# Shaping a nanobody against a bacterial nucleotidyltransferase domain

The target is a nucleotidyltransferase domain-containing protein from Gammaproteobacteria, and the sequence here may be just one domain of it. The binding site combines a partly hydrophobic helical face with nearby loops rich in polar and charged residues.

Target sequence: MIEQDFIRCKRQLLKLAEADPQINALWLYGSHAKGLAHEYSDLDLAVQFTRHETDVFTRRMRPEMLLIDWQQSLQLGDGQLSVIDLMQAPILLGIEVIQANTLWYCRERGLMMQGVGKIMSRYEIDYLQQEKITAAEGYGR

Starting nanobody: EVQLVESGGGLVQAGESLRLSCAASGSISSFVITGWYRQPPGKQREGVAAINSRGIALYAESVKGRFAISKANAKNTVYLQMNSLRPEDTAVYYCKVSNVYGDYWGQGTQVTVSS

This is the structural model for those sequences.
Amino acid sequence: MIEQDFIRCKRQLLKLAEADPQINALWLYGSHAKGLAHEYSDLDLAVQFTRHETDVFTRRMRPEMLLIDWQQSLQLGDGQLSVIDLMQAPILLGIEVIQANTLWYCRERGLMMQGVGKIMSRYEIDYLQQEKITAAEGYGR
Amino acid sequence: EVQLVESGGGLVQAGESLRLSCAASGSISSFVITGWYRQPPGKQREGVAAINSRGIALYAESVKGRFAISKANAKNTVYLQMNSLRPEDTAVYYCKVSNVYGDYWGQGTQVTVSS
Repeated sequence: MIEQDFIRCKRQLLKLAEADPQINALWLYGSHAKGLAHEYSDLDLAVQFTRHETDVFTRRMRPEMLLIDWQQSLQLGDGQLSVIDLMQAPILLGIEVIQANTLWYCRERGLMMQGVGKIMSRYEIDYLQQEKITAAEGYGR
Repeated sequence: EVQLVESGGGLVQAGESLRLSCAASGSISSFVITGWYRQPPGKQREGVAAINSRGIALYAESVKGRFAISKANAKNTVYLQMNSLRPEDTAVYYCKVSNVYGDYWGQGTQVTVSS
């Protein structure tokens, strides 16, 4: 995505997120967040929704509905945009979003911090458990 | 507070069509997502179709191309057009709406498709 299109899309996405009460927070991640984007790089977005959705069907559909809606609003084609539900992402992908540290929009800061905290806690537990297993195997010699 | 009334269920033959309606109390424009769900005999409730406030519709793979969800905001009503019905579509069909305060469910309408 060229710089002019990126600036336009960011401006429009901030307005779209603010107008949509389902969205609590919006992050940029991937190559654009790292300063490594080129003209064919897609726009990688992560969303935290305001409510936990217990229904599996609706939970799966929410980010897909946003992707389609935002592609139409931004006049983007297939493969130019990616939208994930941060709270449903694999832990390593969630950590990538947090480490990119590029928050574009936030409605309720307390809710956002709770979600980030959950992702970091799961990573610490899984990482610490992996380290204990690896260390025990090393001492087994 | 939201109340939902489903209608349009019944007994039909395989290959026929039905249209379900879900009338909501209060303004439908306050709903963020509206959907249809079904519970086949002896099975768990499953999602069928959903539509958001901007009109984007998504479907379960088993009904894609046969069912169509739509809404009429002026009538506070959501529809499910069910074409090419099959015996496996037999279920109680439920309307669900969601807003920022919570989820609301209808009481359900029976659809029975005979071979």

Both chains are numbered sequentially, without an antibody numbering scheme. Every structure and every change in binding described here is computed, not measured.

Of the nanobody's three binding loops, CDR1 reaches the target's Gln22, Arg62 and Met65. CDR2 lies along the helical face from Met61 to Ser73, and CDR3 meets Pro21, Arg51 and Glu53. Each mutant is built on the best design so far and compared with it. Swapped residues always belong to the binder, and the residues they touch belong to the target.

## The helical face and its flanking loops

The first mutant combines Leu58 to Met in CDR2 with Asp103 to Ser in CDR3. Leu58 packs against Met61, Glu64 and Met65, while Asp103 forms a salt bridge with Arg51 near the like-charged Glu53. Predicted affinity falls. Met58 keeps the same partners and Ser103 hydrogen-bonds to Arg51 and Glu53. The binder's Asn52 gains a hydrogen bond to Asp69, while its Arg54 loses one to Ser73. Giving up the salt bridge may be the cost, but the swaps cannot be separated.

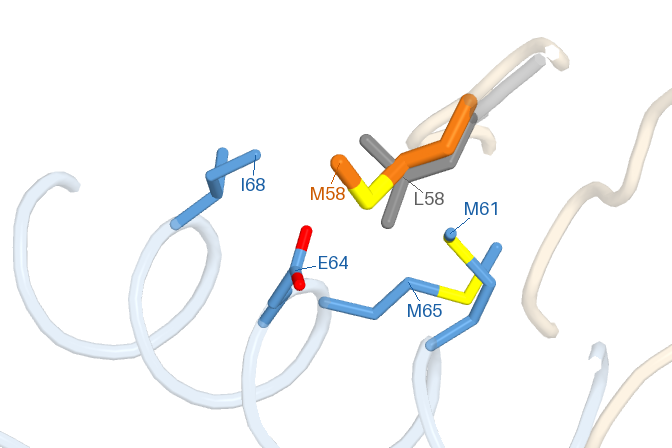
Leu58 to Met beside the target's Met61, Glu64 and Met65, with the old side chain gray, the new one orange and target residues blue. Only one of the repeated predictions is pictured each time, with dashes for its possible hydrogen bonds; only those that persist from model to model count as bonds in the text.

In CDR1, Val32 to Ala comes with Ile33 to Tyr. Val32 rests on Gln22, and Ile33 on Arg62 and Met65. This mutant ranks higher and becomes the best design so far. Both positions keep their partners. A tyrosine ring may cover the long arginine and methionine side chains more fully, though the gain belongs to the pair.

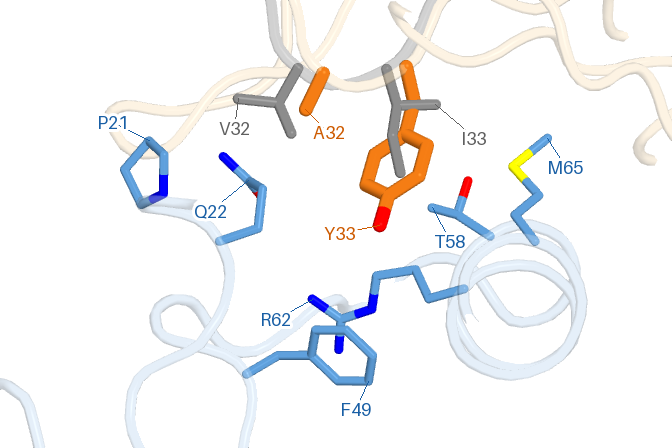
Val32 to Ala and Ile33 to Tyr, with the target's Gln22, Arg62 and Met65.

Gly102 to Asp alters a CDR3 residue that only grazes Arg51. Predicted affinity is essentially unchanged, and Gly102 stays. The aspartate also just brushes Arg51, so an opposite charge nearby seems to add little unless it forms a salt bridge.

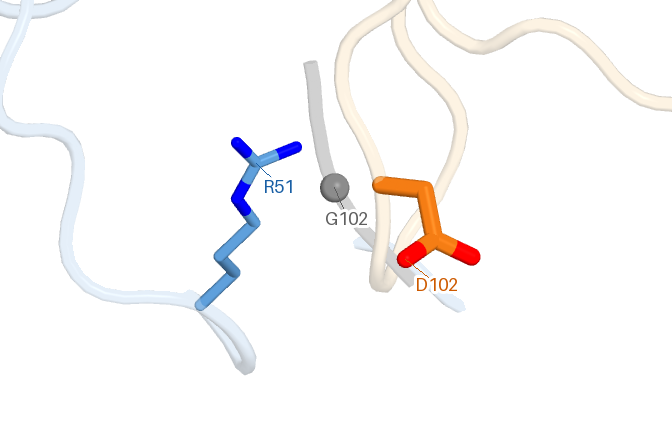
Gly102 to Asp near the target's Arg51.

Ser98 to Gly and Tyr101 to Leu change two more CDR3 residues at the fringe of Arg51. The mutant ranks lower. Gly98 has no lasting contact, Leu101 stays peripheral, and the binder's Tyr33 loses its packing against Arg62. One or both of the original residues may help by supporting the loop's shape.

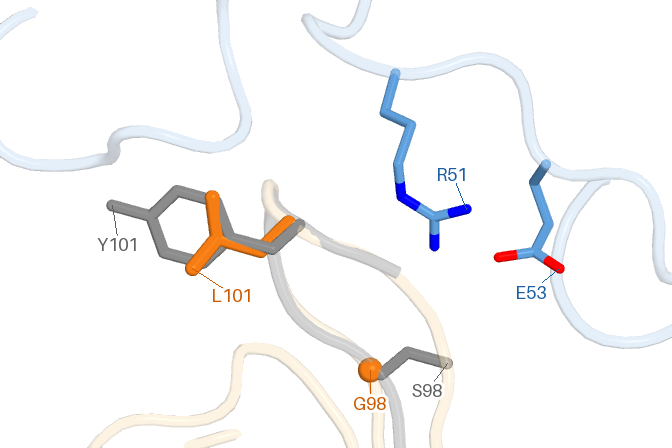
Ser98 to Gly and Tyr101 to Leu near the target's Arg51 and Glu53.

## CDR1, CDR2 and the surface around Met65

Asn52 to Phe puts a ring where a small polar CDR2 residue packs against Met65. Predicted affinity falls sharply. The complex cannot be placed with confidence, so there are no new contacts to read. Methionine often suits aromatic partners, but this spot may lack the room.

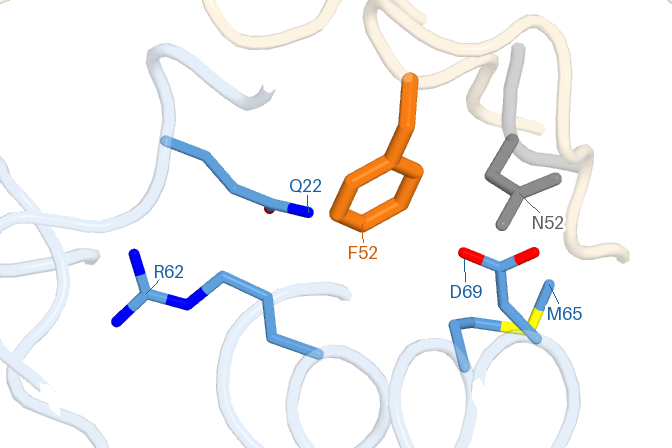
Asn52 to Phe, with the target's Arg62, Met65 and Asp69.

Tyr33 to Glu replaces the ring lying on Arg62 and Met65 with an acid. The mutant ranks lower. Glu33 makes only glancing contact with Thr58 and Met65 and forms no salt bridge with Arg62. This patch appears to reward packing more than complementary charge.

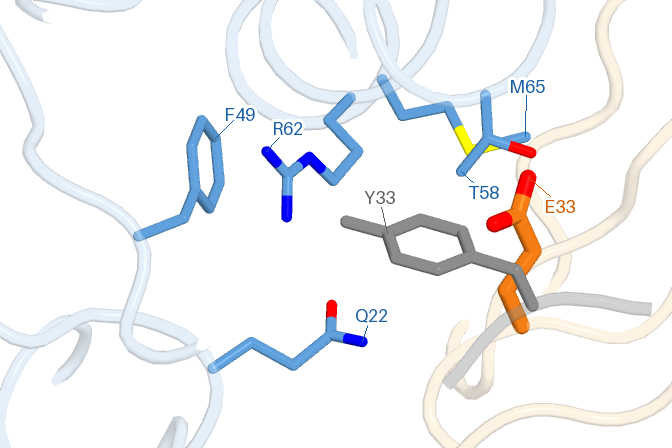
Tyr33 to Glu, with the target's Thr58, Arg62 and Met65.

Tyr33 to Gln changes the same ring, this time alongside Asn99 to Tyr in CDR3, where the backbone hydrogen-bonds to Arg51. Predicted affinity falls. Tyr99 keeps that bond, while Gln33 packs against Met65 alone. The binder's Ala32 leaves Gln22, and its Phe31 picks up Pro21 and Gln22. Lost coverage of Arg62 is a plausible cause, although Tyr99 may contribute.

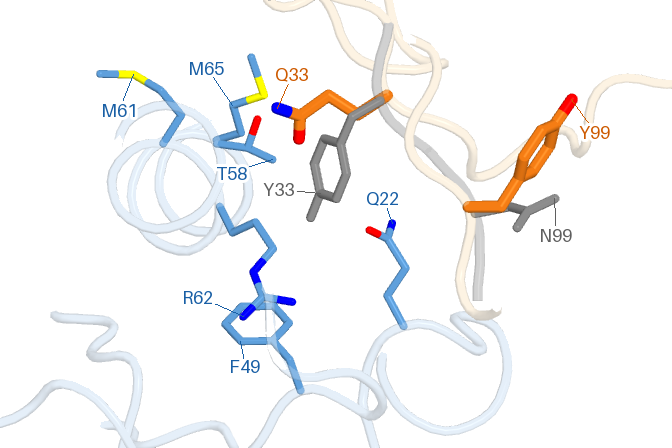
Tyr33 to Gln and Asn99 to Tyr, with the target's Gln22, Arg62 and Met65.

Asn52 to Tyr, at the contact with Met65, is paired with Ser98 to Val, at the edge of Arg51. The mutant ranks far lower. No reliable binding arrangement emerges. The result echoes phenylalanine at 52 and fits a poor tolerance for rings there, but Val98 could also do harm.

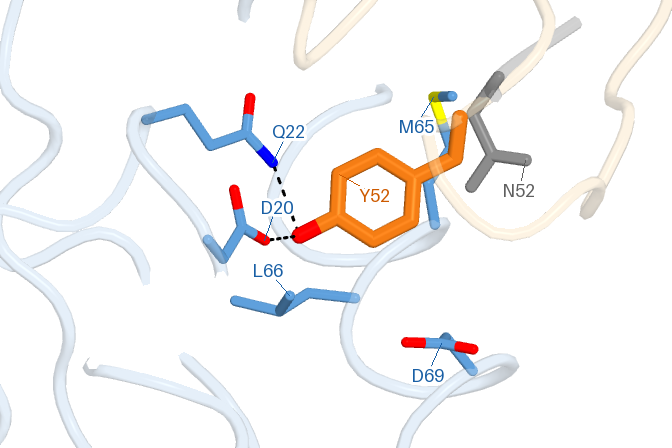
Asn52 to Tyr, with the target's Met65, Leu66 and Asp69.

Tyr33 to Gly removes the side chain that covers Arg62 and Met65. Predicted affinity falls steeply. Gly33 has no stable contact with the target. The likely cost is the lost packing surface, perhaps compounded by a looser CDR1 backbone.

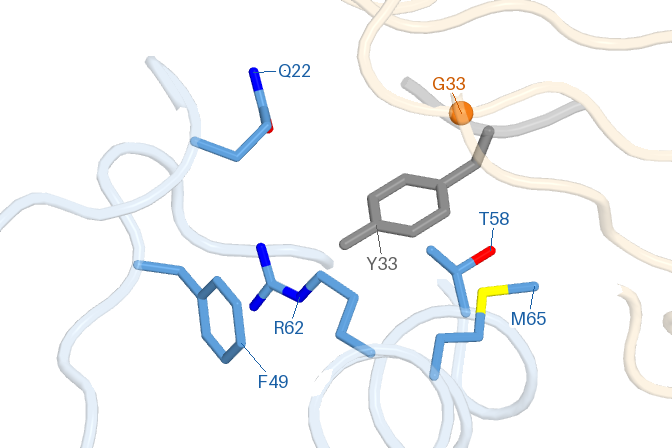
Tyr33 to Gly, with the target's Thr58, Arg62 and Met65.

Tyr33 to Phe takes only the hydroxyl from the ring on Arg62 and Met65. This mutant ranks lower, so Tyr33 stays. Phe33 packs against Thr58 and Met65, leaving Arg62. Every replacement for the tyrosine has now lost that arginine contact, which suggests that the hydroxyl helps position the ring, even with no hydrogen bond to the target evident.

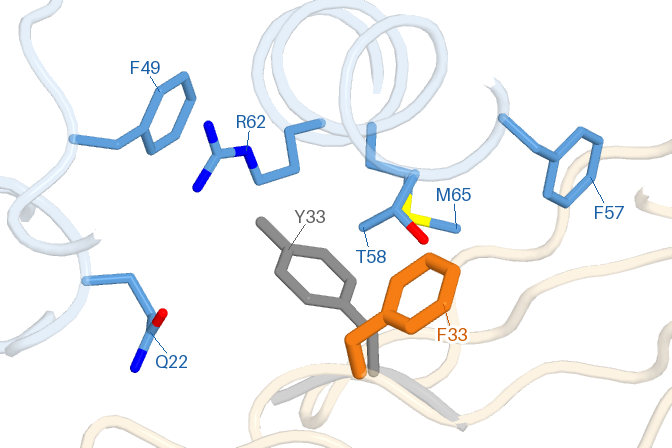
Tyr33 to Phe, with the target's Thr58, Arg62 and Met65.

Arg54 to Tyr in CDR2 comes with Val100 to Ser in CDR3. Arg54 forms a salt bridge with Asp69, and Val100 sits against Pro21 and Gln22. Predicted affinity falls by a wide margin. The model finds no trustworthy placement. A charge pair and a hydrophobic contact are removed together, and either loss could be responsible.

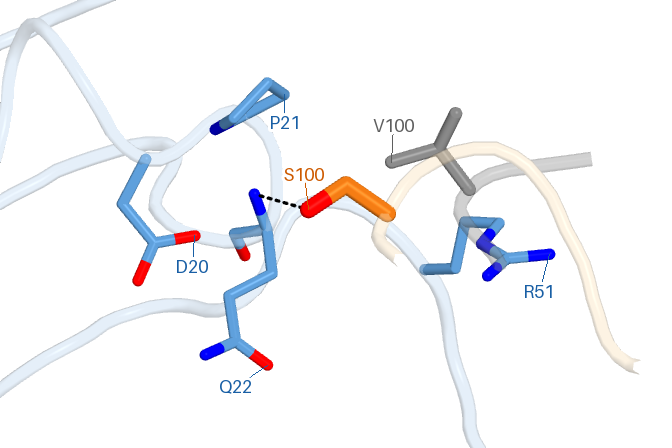
Val100 to Ser, with the target's Pro21, Gln22 and Arg51.

## CDR3, CDR2 and their polar partners

Lys96 to Arg keeps a positive charge at the base of CDR3. In the best design so far, the lysine forms salt bridges with Glu53 and Asp55 and a hydrogen bond to Thr58. Predicted affinity rises, and the swap is carried forward. Arg96 retains the Glu53 bridge and the Thr58 bond and packs against Asp55, though it approaches the like-charged Arg51. The binder's Asp103 is no longer close to Glu53. Relief of that repulsion, and arginine's broader charged group, may explain the gain.

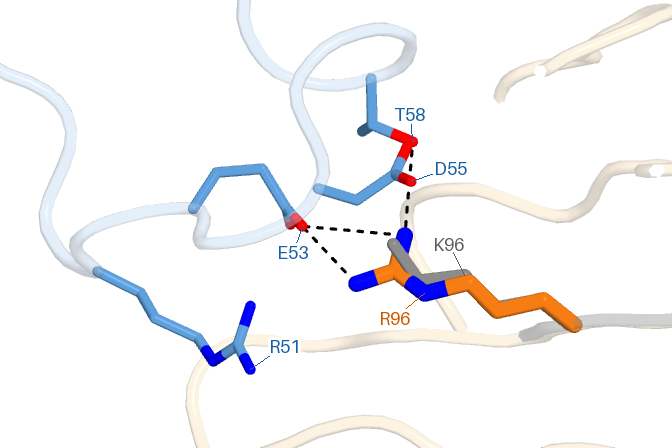
Lys96 to Arg among the target's Arg51, Glu53, Asp55 and Thr58.

Asn99 to His enlarges a CDR3 residue that now only skims Gln22 and Arg51. The mutant ranks much lower. His99 makes a backbone hydrogen bond to Arg51, but the binder's Tyr33 and Val100 lose their packing on Gln22, and its Ile56 comes off Met65. The ring may shift the loop enough to unsettle other contacts.

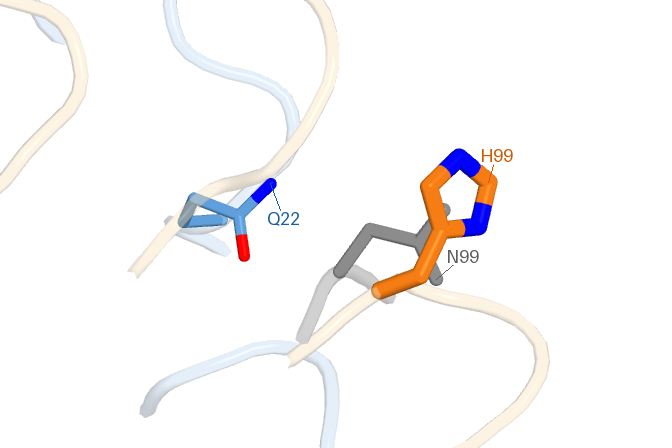
Asn99 to His near the target's Gln22.

Asn99 to Gly strips the side chain from the same lightly touching residue. The mutant ranks higher and is now the best design so far. Gly99 stays marginal to Gln22 and Arg51, but its neighbor Val100 gains a backbone hydrogen bond to Gln22. This comes despite the binder's Tyr33 losing contact with Gln22 and Thr58, and its Tyr37 losing a hydrogen bond to Asp55. Glycine probably lets the loop bend into a better fit.

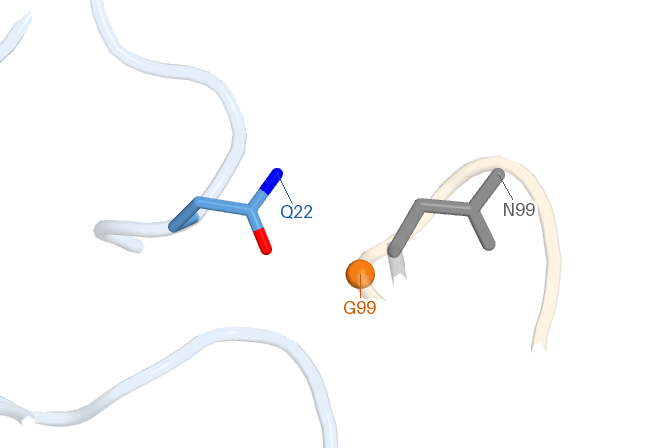
Asn99 to Gly near the target's Gln22.

Gly99 to Ala adds one methyl group at this fringe of Gln22 and Arg51. Predicted affinity falls a long way. Ala99 just brushes Arg51, while the binder's Val100 loses its Gln22 hydrogen bond and its packing on Thr50. The binder's Tyr37 gains contact with Phe57, but its Asp103 is again near Glu53. The loop seems to need a backbone shape or close fit that even a methyl disturbs.

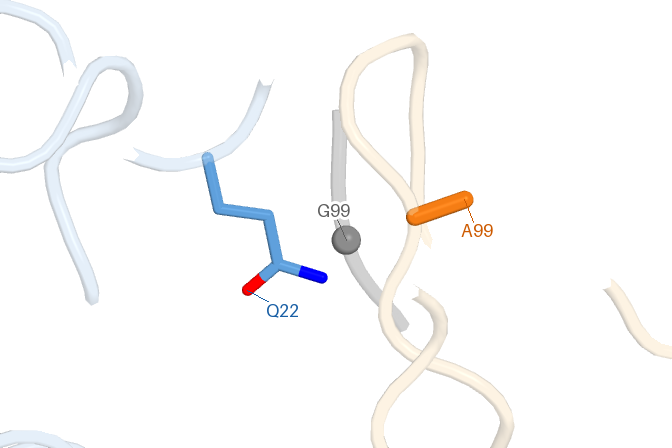
Gly99 to Ala near the target's Gln22.

Arg96 to Asn puts a short, neutral residue in place of the one bridging to Glu53 beside Arg51. The mutant ranks far lower. Asn96 makes no sustained contact. The binder's Tyr33 and Ala50 gain packing on Met61, but its Ile56 leaves Met65, its Val100 loses Thr50 and the Gln22 bond, and its Asp103 nears Glu53. A long, positive side chain probably anchors CDR3 between these acids.

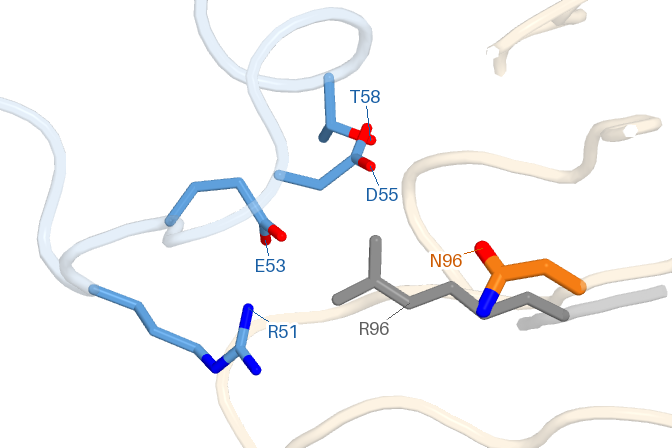
Arg96 to Asn among the target's Arg51, Glu53, Asp55 and Thr58.

Asn52 to Asp is combined with Arg96 to Ser. Asn52 packs against Met65 and now hydrogen-bonds to Asp69, while Arg96 pairs with Glu53. Predicted affinity falls heavily. The complex has no dependable predicted arrangement. Asp52 would place an acid beside Asp69, and Ser96 cannot form a salt bridge, so both swaps are suspect.

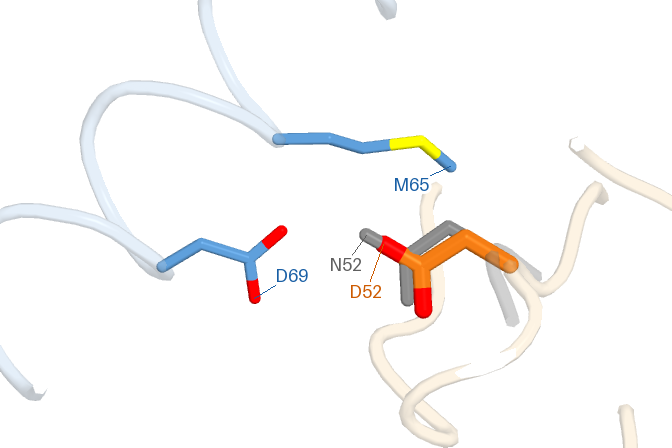
Asn52 to Asp, laid onto the earlier design's pose, with the target's Met65 and Asp69.

Ile56 to Val trims a CDR2 residue lying on Met65 and Ile68, while Asp103 to Trp replaces the salt-bridge partner of Arg51. The mutant ranks lower and is set aside. Val56 keeps both partners, but Trp103 only grazes Thr54. The binder's Tyr33 gains contact with Thr58, and its Tyr37 with Asp55 and Phe57. The missing bridge may outweigh these gains, though the smaller valine could share the blame.

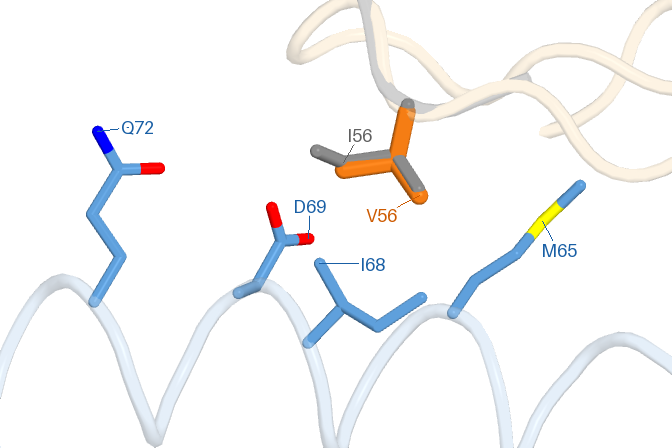
Ile56 to Val, with the target's Met65, Ile68 and Asp69.

## The interface as a whole

The best design overall carries Val32 to Ala, Ile33 to Tyr, Lys96 to Arg and Asn99 to Gly. It ranks far higher than the starting nanobody, and its interface is predicted with confidence.

Final nanobody: EVQLVESGGGLVQAGESLRLSCAASGSISSFAYTGWYRQPPGKQREGVAAINSRGIALYAESVKGRFAISKANAKNTVYLQMNSLRPEDTAVYYCRVSGVYGDYWGQGTQVTVSS

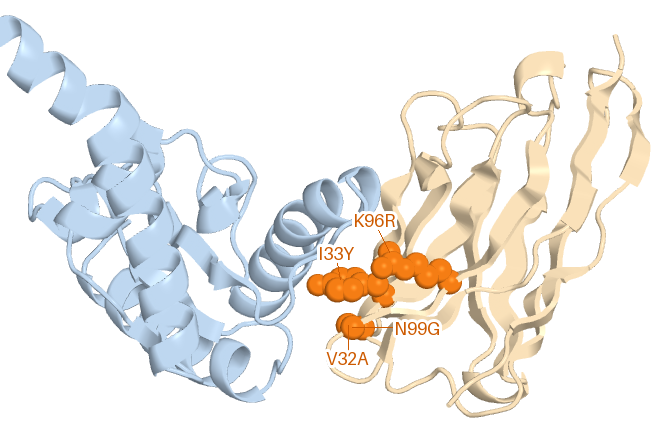
The final complex, with the target pale blue, the binder pale orange and side chains that differ from the start as orange spheres.

On the target's helical face, the predictions favor tyrosine at binder position 33, covering Arg62 and Met65, and a small, neutral asparagine at 52, touching Met65 and Asp69. The binder's Ile56 and Leu58 complete the hydrophobic packing around Met65, while its framework Tyr37 meets Asp55 and Thr58.

Around that patch, they favor matched charges: the binder's Arg96 with Glu53, its Arg54 with Asp69 and its Asp103 with Arg51. The evidence is firmest for position 96, since the other two change only in paired swaps. Within CDR3, they favor glycine at 99, which appears to let Val100 settle against the target's Pro21, Gln22 and Thr50.

The changes to avoid, by these predictions, are rings or probably an acid at binder position 52, loss of the tyrosine at 33, short neutral residues at 96, and any of the side chains tried in place of Gly99.